# Binder design review: an ASCH domain-containing protein from Bacillaceae

Target sequence: MEQCDTAETLWQVYLQKNPHAKSKGYSAFAFGDGSKAMADELSALVVQGEKTGTSSAFALYGEEPLPKVGDFSVVLDGDGDAVAIIECLAVDLIPYHEVTEAHALSEGEGDRTLDYWKSVHEPFFTSELENVGHVFSTDMIVVFERFNVVHLPQQKKNS

Starting binder: MREEFRKVGDKLASKIAMGIITREQAYEAARIFLEKIGDDEEDAYRELAELIEEFLGRYRFVRII

Predicted complex (target, then binder):
Amino acid sequence: MEQCDTAETLWQVYLQKNPHAKSKGYSAFAFGDGSKAMADELSALVVQGEKTGTSSAFALYGEEPLPKVGDFSVVLDGDGDAVAIIECLAVDLIPYHEVTEAHALSEGEGDRTLDYWKSVHEPFFTSELENVGHVFSTDMIVVFERFNVVHLPQQKKNS
Amino acid sequence: MREEFRKVGDKLASKIAMGIITREQAYEAARIFLEKIGDDEEDAYRELAELIEEFLGRYRFVRII
Repeated sequence: MEQCDTAETLWQVYLQKNPHAKSKGYSAFAFGDGSKAMADELSALVVQGEKTGTSSAFALYGEEPLPKVGDFSVVLDGDGDAVAIIECLAVDLIPYHEVTEAHALSEGEGDRTLDYWKSVHEPFFTSELENVGHVFSTDMIVVFERFNVVHLPQQKKNS
Repeated sequence: MREEFRKVGDKLASKIAMGIITREQAYEAARIFLEKIGDDEEDAYRELAELIEEFLGRYRFVRII
């Protein structure tokens, strides 16, 4: 077991090989609903290359700005350990009912189908929106981000 | 020393942001860390607490799935 990486430590390793990124900085986050299980599951999909897209609810942004193309983020797992750095490649504002099979595929969850995506995302968005006094509707706007992994922590020794 | 404080502050901030611990619990953990390394003076605690808040400010808080 290698030592845990912090977001700052992983970012500094990335900058050594990518000095052009120094002026941009990074933000940090863990995927999911605040649970360790979702953070572990979704970050693992990113590390494995299975997840290249992600979704959030537009109605929740305001004080927090929307993501922008070129933003760097450090992805944390359920223990708060940094497991990847991603770069935002696209941001699309999409009504929930217009989310496609291609969007669901890029998010990498379950069997990668739109039906599965909806089975996970409707309860998720319902809960998040209710916390701020909004009601889920298929007309809600999804903030879809497409991203690329630009850095992973160094691989561990072979067994 | 400063690099070690930054790593601890970054880690505690991530746990606050993820809802694993409260801010109060994070500051208590900071005191325990400083006692463990023998640097539990008020200035060291203030530096670490300020780092926790700095790193917490880097978080995306809208939940993403």

All structures and outcomes here were predicted by computation and assessed at the binding interface, not measured.

## The binder's C-terminal tail

The first candidate carried R63K and I64P. Binder Arg63 had lain against target Asp33 and Phe124 and formed a salt bridge with Glu128, while binder Ile64 rested on target Phe29, Phe31 and Thr54. The modelled interaction was essentially unchanged, and the start remained the working design. Lysine only grazed the target, but proline kept the packing and the backbone hydrogen bond to target Gly32, which suggests the lost salt bridge was dispensable.

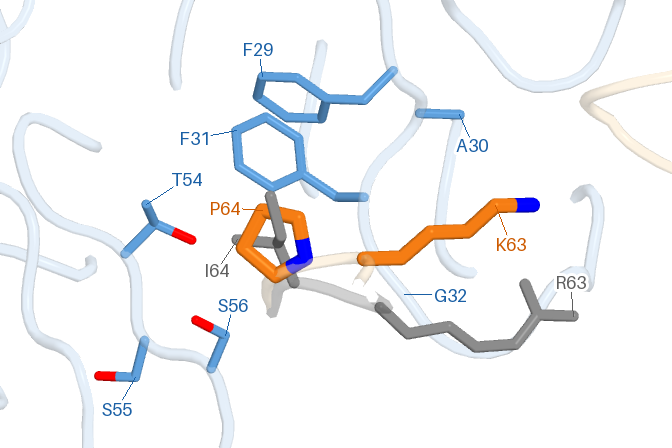
I64P and R63K near target Phe29, Phe31 and Thr54, with old side chains in gray, new ones in orange and target residues in blue. The close-ups each come from a single predicted structure, whose polar contacts are dashed; the description keeps to bonds found in a majority of the models.

Next came S14M, R58V and I65E. Binder Ser14 had hydrogen-bonded to the target's Gly80 backbone, Arg58 had engaged target Glu8 and Tyr26, and Ile65 had nestled among target Met38, His121 and Phe124. The modelled interaction became far weaker. No reliable bound arrangement emerged, so contacts could not identify the cause, although a carboxylate in the largely nonpolar site around binder position 65 was one plausible cost.

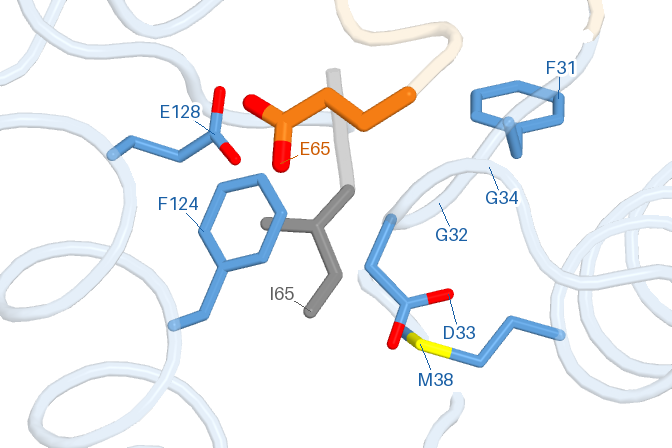
I65E, overlaid on the earlier design's pose, near target Met38, Phe124 and Glu128.

R60Q and I65Y altered that same terminal isoleucine and binder Arg60, which had lain on target Ser27 and Phe29 and paired with Glu145. The modelled interaction held steady, and neither edit was kept. Glutamine traded the salt bridge for hydrogen bonds to target Ser27 and Ser73, while tyrosine reached further, to target Leu42, Glu109 and Val120. Gains and losses may have cancelled.

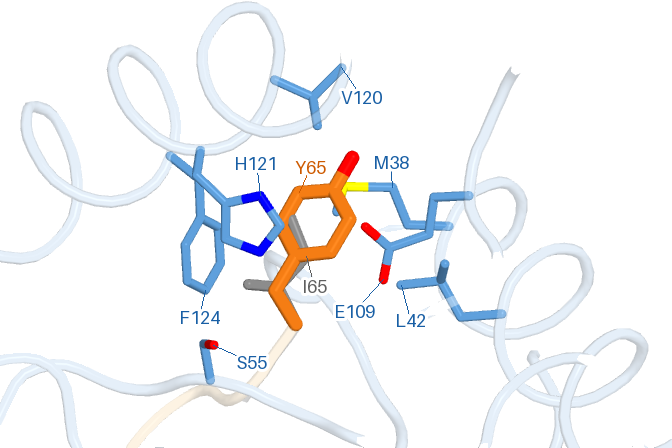
I65Y among target Met38, Leu42, Glu109, Val120, His121 and Phe124.

Another candidate combined V62W with R63L. Binder Val62 had touched target Leu60, Tyr61 and Glu64, and Arg63 had supplied the bridge to target Glu128. This time the modelled interaction weakened. Leucine kept the packing without the charge, and tryptophan lost target Leu60. The backbone hydrogen bonds from binder positions 61 and 62 to target Glu64 also vanished, suggesting that the large ring had disturbed the tail.

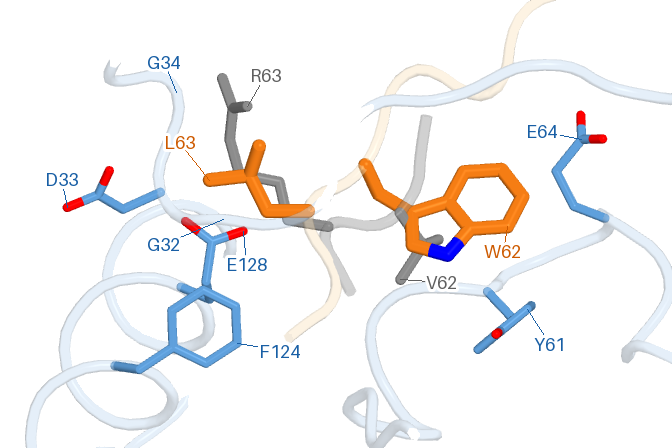
R63L and V62W near target Asp33, Tyr61, Glu64, Phe124 and Glu128.

## The first helix and the tail

K7L and K11N removed two binder lysines, the first resting on target Thr6 and the second paired with target Asp81. They made no appreciable difference to the modelled interaction and were not adopted. Both replacements merely brushed the target's N-terminal region, so neither lysine appeared essential.

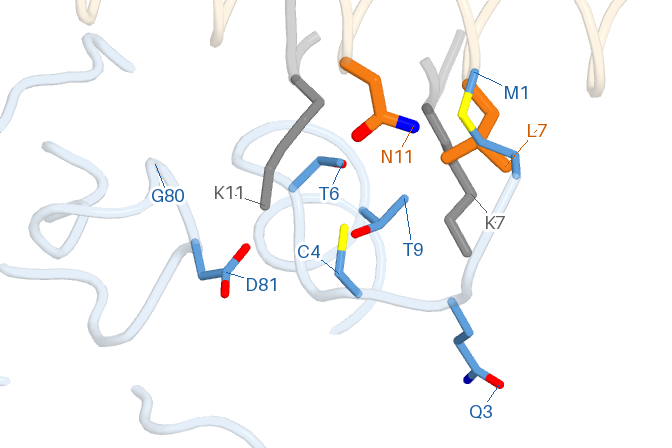
K11N and K7L near target Cys4, Thr6, Thr9 and Asp81.

D10M, R60S and I64Y followed. Binder Asp10 had hydrogen-bonded to target Thr6 and the backbone of Ala7 and Glu8, while binder Arg60 and Ile64 both touched target Phe29. The result was a weaker modelled interaction. Methionine lost the hydrogen bonds, serine gave up the packing and the bridge to target Glu145, and tyrosine exchanged target Thr54 for Ser56. New contacts, including one from serine to target Glu64, evidently did not compensate.

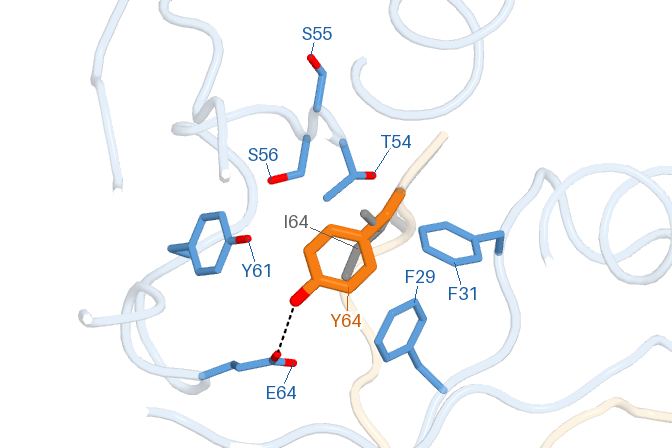
I64Y beside target Phe29, Phe31, Thr54 and Ser56.

R6K and R63Y replaced the binder arginines paired with target Glu8 and Glu128, respectively. The modelled interaction stayed level, leaving the working design as it was. Lysine made no lasting contact, whereas tyrosine spread over target Gly32 to Gly34, Phe124 and Glu128. Its broad ring may have made up for the missing charge pairs.

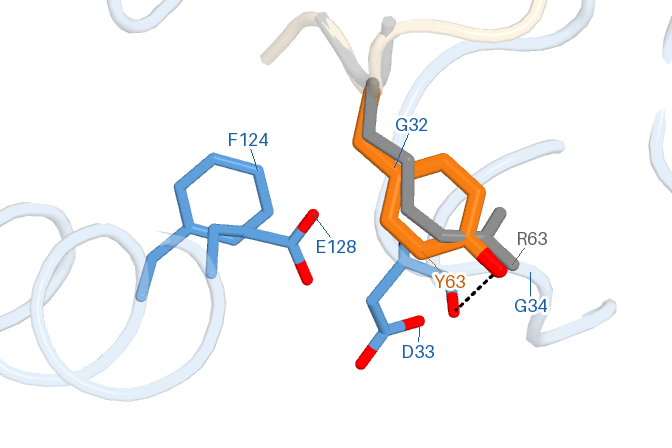
R63Y beside target Gly32, Asp33, Gly34, Phe124 and Glu128.

Y59G, R60N and I65L were then tried together. Binder Tyr59 had covered target Ala28, Phe29 and Leu76, Arg60 had bridged to target Glu145, and Ile65 had sat against target His121 and Phe124. The modelled interaction weakened sharply, and no dependable pose was found. Glycine removes an entire ring and loosens the backbone, making it a reasonable suspect, but the three edits could not be separated.

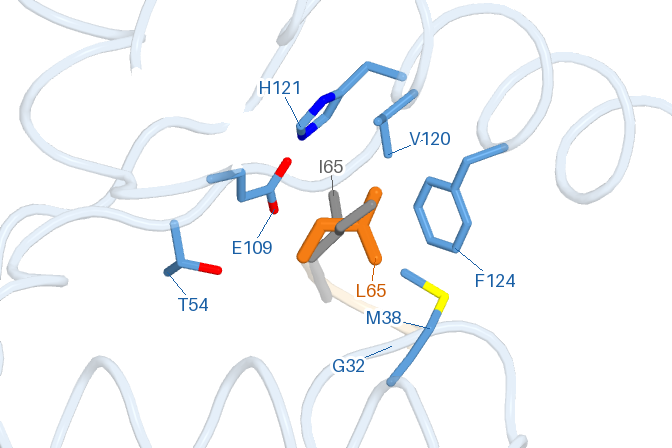
I65L near target Met38, Val120, His121 and Phe124.

K11M and Y59R changed the binder lysine paired with target Asp81 and the tyrosine lying over target Ala28, Phe29 and Leu76. A weaker modelled interaction resulted. Methionine found no stable partner, and arginine retained only Ala28. Since binder Lys11 had been replaced before without harm, lost aromatic cover on this hydrophobic patch was the likelier cause.

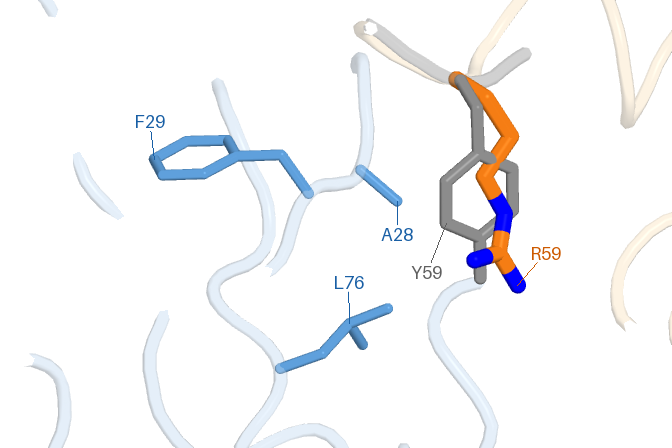
Y59R near target Ala28, Phe29 and Leu76.

## Around the target's aromatic residues

The next candidate paired R63Q with I64R. Binder Arg63 had bridged to target Glu128, and Ile64 had packed against target Phe29, Phe31 and Thr54. The modelled interaction grew stronger, and this became the working design. Binder Arg64 preserved that packing and added salt bridges to target Glu64 and Glu145, while Gln63 hydrogen-bonded to the target's Asp33 backbone. Arginine probably suited the site because its hydrocarbon stem could lie on the rings while its charged tip reached the acids.

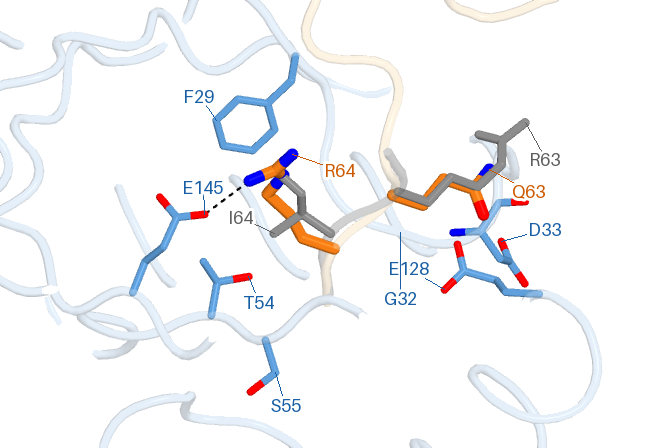
I64R and R63Q near target Phe29, Asp33, Thr54, Glu128 and Glu145.

V8Y and R58F came next. Binder Val8 had no persistent target contact, and in the working design Arg58 lay on target Tyr26 with a backbone hydrogen bond to Ala28. These edits strengthened the modelled interaction and were both carried forward. Phenylalanine kept the same contacts, tyrosine stayed off the target, and binder Lys7 gained packing on target Thr9. Better ring-to-ring packing or a steadier binder fold was possible, but the contacts did not settle it.

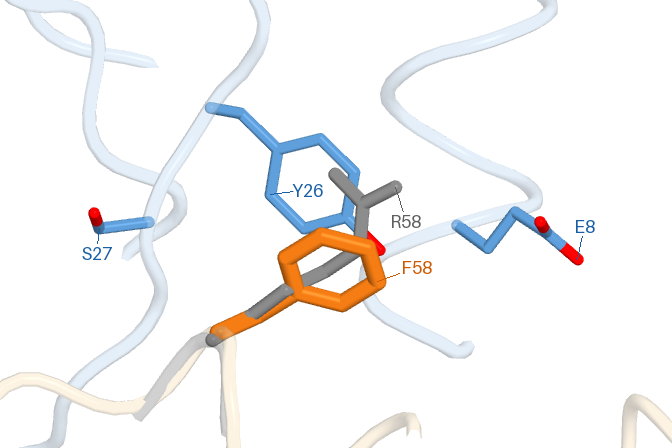
R58F beside target Glu8, Tyr26 and Ser27.

K7E and R64L replaced binder Lys7, resting on target Thr9, and Arg64, paired with target Glu64 and Glu145. The modelled interaction was much weaker. Leucine kept the target's Phe29 and Phe31 but lost Thr54 and the salt bridges, and glutamate scarcely reached target Thr6. Both edits made the binder more negative, which probably suited this acidic target poorly.

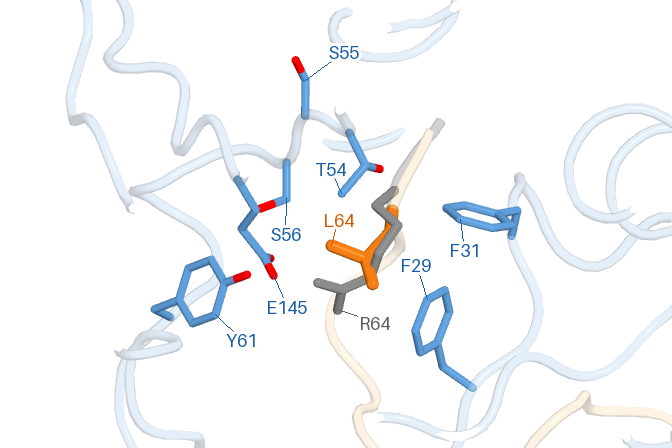
R64L near target Phe29, Phe31, Thr54 and Glu145.

R64L was also tried with I65S, removing the same bridging arginine and the isoleucine that lay among target Met38, Leu42, Val120, His121 and Phe124. Here the modelled interaction hardly moved, and the working design stood. Leucine again lost the salt bridges, but serine kept the backbone bonds and added hydrogen bonds to target Glu109 and His121. Either serine compensated, or K7E accounted for much of the previous loss.

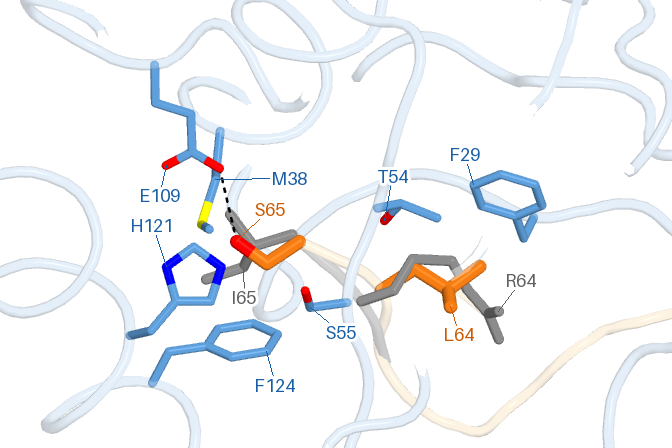
I65S and R64L near target Phe29, Thr54, Glu109, His121 and Phe124.

## The target's acidic loops and Glu8

Another candidate brought together S14A, K15H and Q63R. Binder Ser14 had only skimmed target Leu76 and Gly80, Lys15 had grazed target Asp79, and Gln63 lay on target Asp33, Phe124 and Glu128. With a stronger modelled interaction, it became the working design. Alanine remained peripheral, histidine hydrogen-bonded to the target's Asp79 backbone, and the restored arginine bridged to target Glu128 and bonded to the Asp33 backbone. These polar contacts plausibly shared the credit.

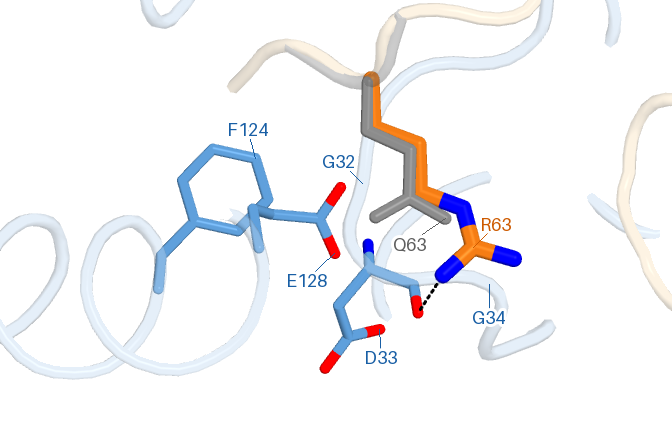
Q63R beside target Asp33, Phe124 and Glu128.

D10T, H15T and R60Q altered binder residues that bonded to the target's Glu8 backbone, Asp79 backbone and Glu145 side chain, respectively. The modelled interaction became markedly weaker. Both threonines lost those hydrogen bonds, and glutamine kept its packing but not the salt bridge. R60Q had been tolerated alongside I65Y, so the helix edits or the accumulated losses may have been responsible.

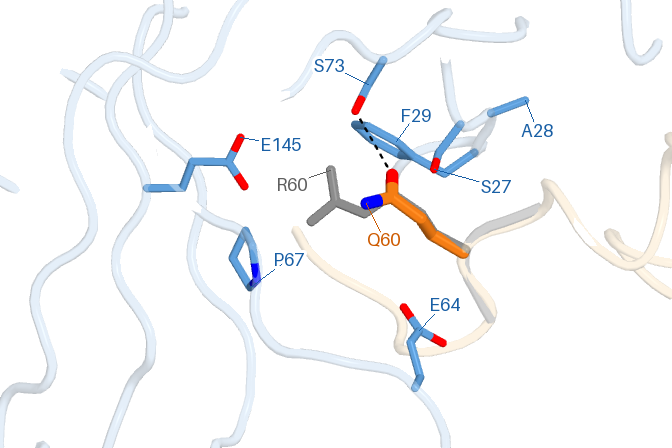
R60Q near target Ser27, Phe29, Ser73 and Glu145.

K7L and Y59R replaced binder Lys7, on target Thr6 and Thr9, and Tyr59, on target Ala28 and Leu76. This pair left the modelled interaction far weaker. Leucine lost touch with the target, arginine again kept only Ala28, and binder Arg6, Asp10 and His15 lost polar contacts. Given the earlier tolerance of K7L, the tyrosine seemed the more important residue, perhaps helping to seat the first helix.

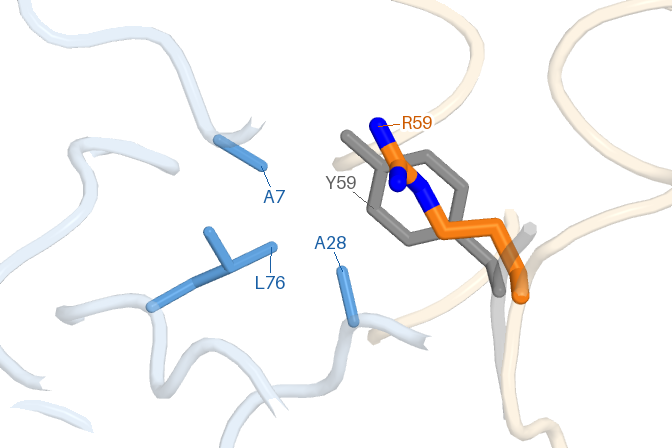
Y59R near target Ala7, Ala28 and Leu76.

F55K and R60W changed binder Phe55, which packed against target Glu8, and Arg60, which bridged to target Glu145. The modelled interaction weakened greatly. Lysine paired with Glu8, but binder Arg6 and Asp10 lost their bonds to it. Tryptophan extended to target Glu64, Leu66 and Pro67, while the position 60 bridge and binder Arg64's bridge to target Glu64 disappeared. The new contacts apparently displaced more useful ones.

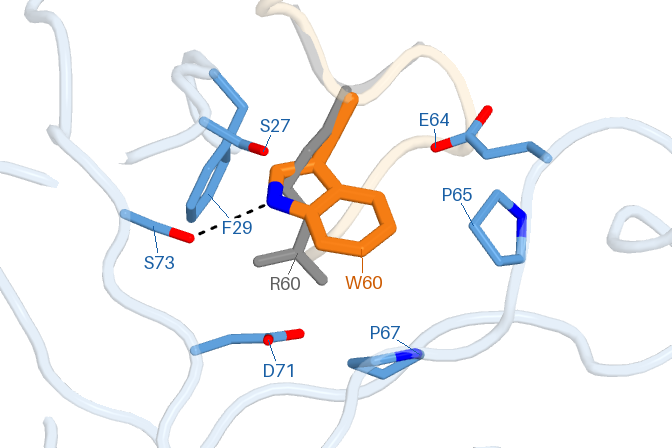
R60W near target Ser27, Phe29, Glu64, Pro67 and Ser73.

## What this target wants from a binder

The best design carried V8Y, S14A, K15H, R58F and I64R, with Arg63 restored. Its modelled interaction was far stronger than the start's, and its interface was predicted with confidence.

Final binder: MREEFRKYGDKLAAHIAMGIITREQAYEAARIFLEKIGDDEEDAYRELAELIEEFLGFYRFVRRI

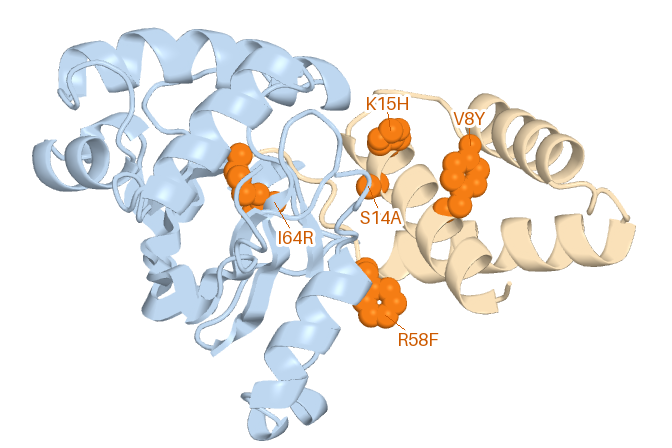
The whole final complex, with the target in pale blue, the binder in pale orange and side chains that differ from the start as orange spheres.

The predictions favored an interface carried by binder positions 58 to 65, held by backbone hydrogen bonds to target Ala28, Gly32, Thr54, Ser55 and Glu64. They favored aromatic rings at binder positions 58 and 59, a compact valine at 62, and arginines at 60, 63 and 64 that combined packing with salt bridges. Position 63 was fairly permissive. Position 65 retained isoleucine, though tyrosine and serine each appeared in a candidate that held level. On the binder's first helix, the predictions favored the hydrogen bonding of Asp10 and His15.

They disfavored candidates that removed binder Tyr59 or Asp10, added acids at 7 or 65, put tryptophan at 60 or 62, or placed lysine at 55. Every edit was made alongside others, so these preferences remained inferences, with the case for keeping Tyr59 among the best supported.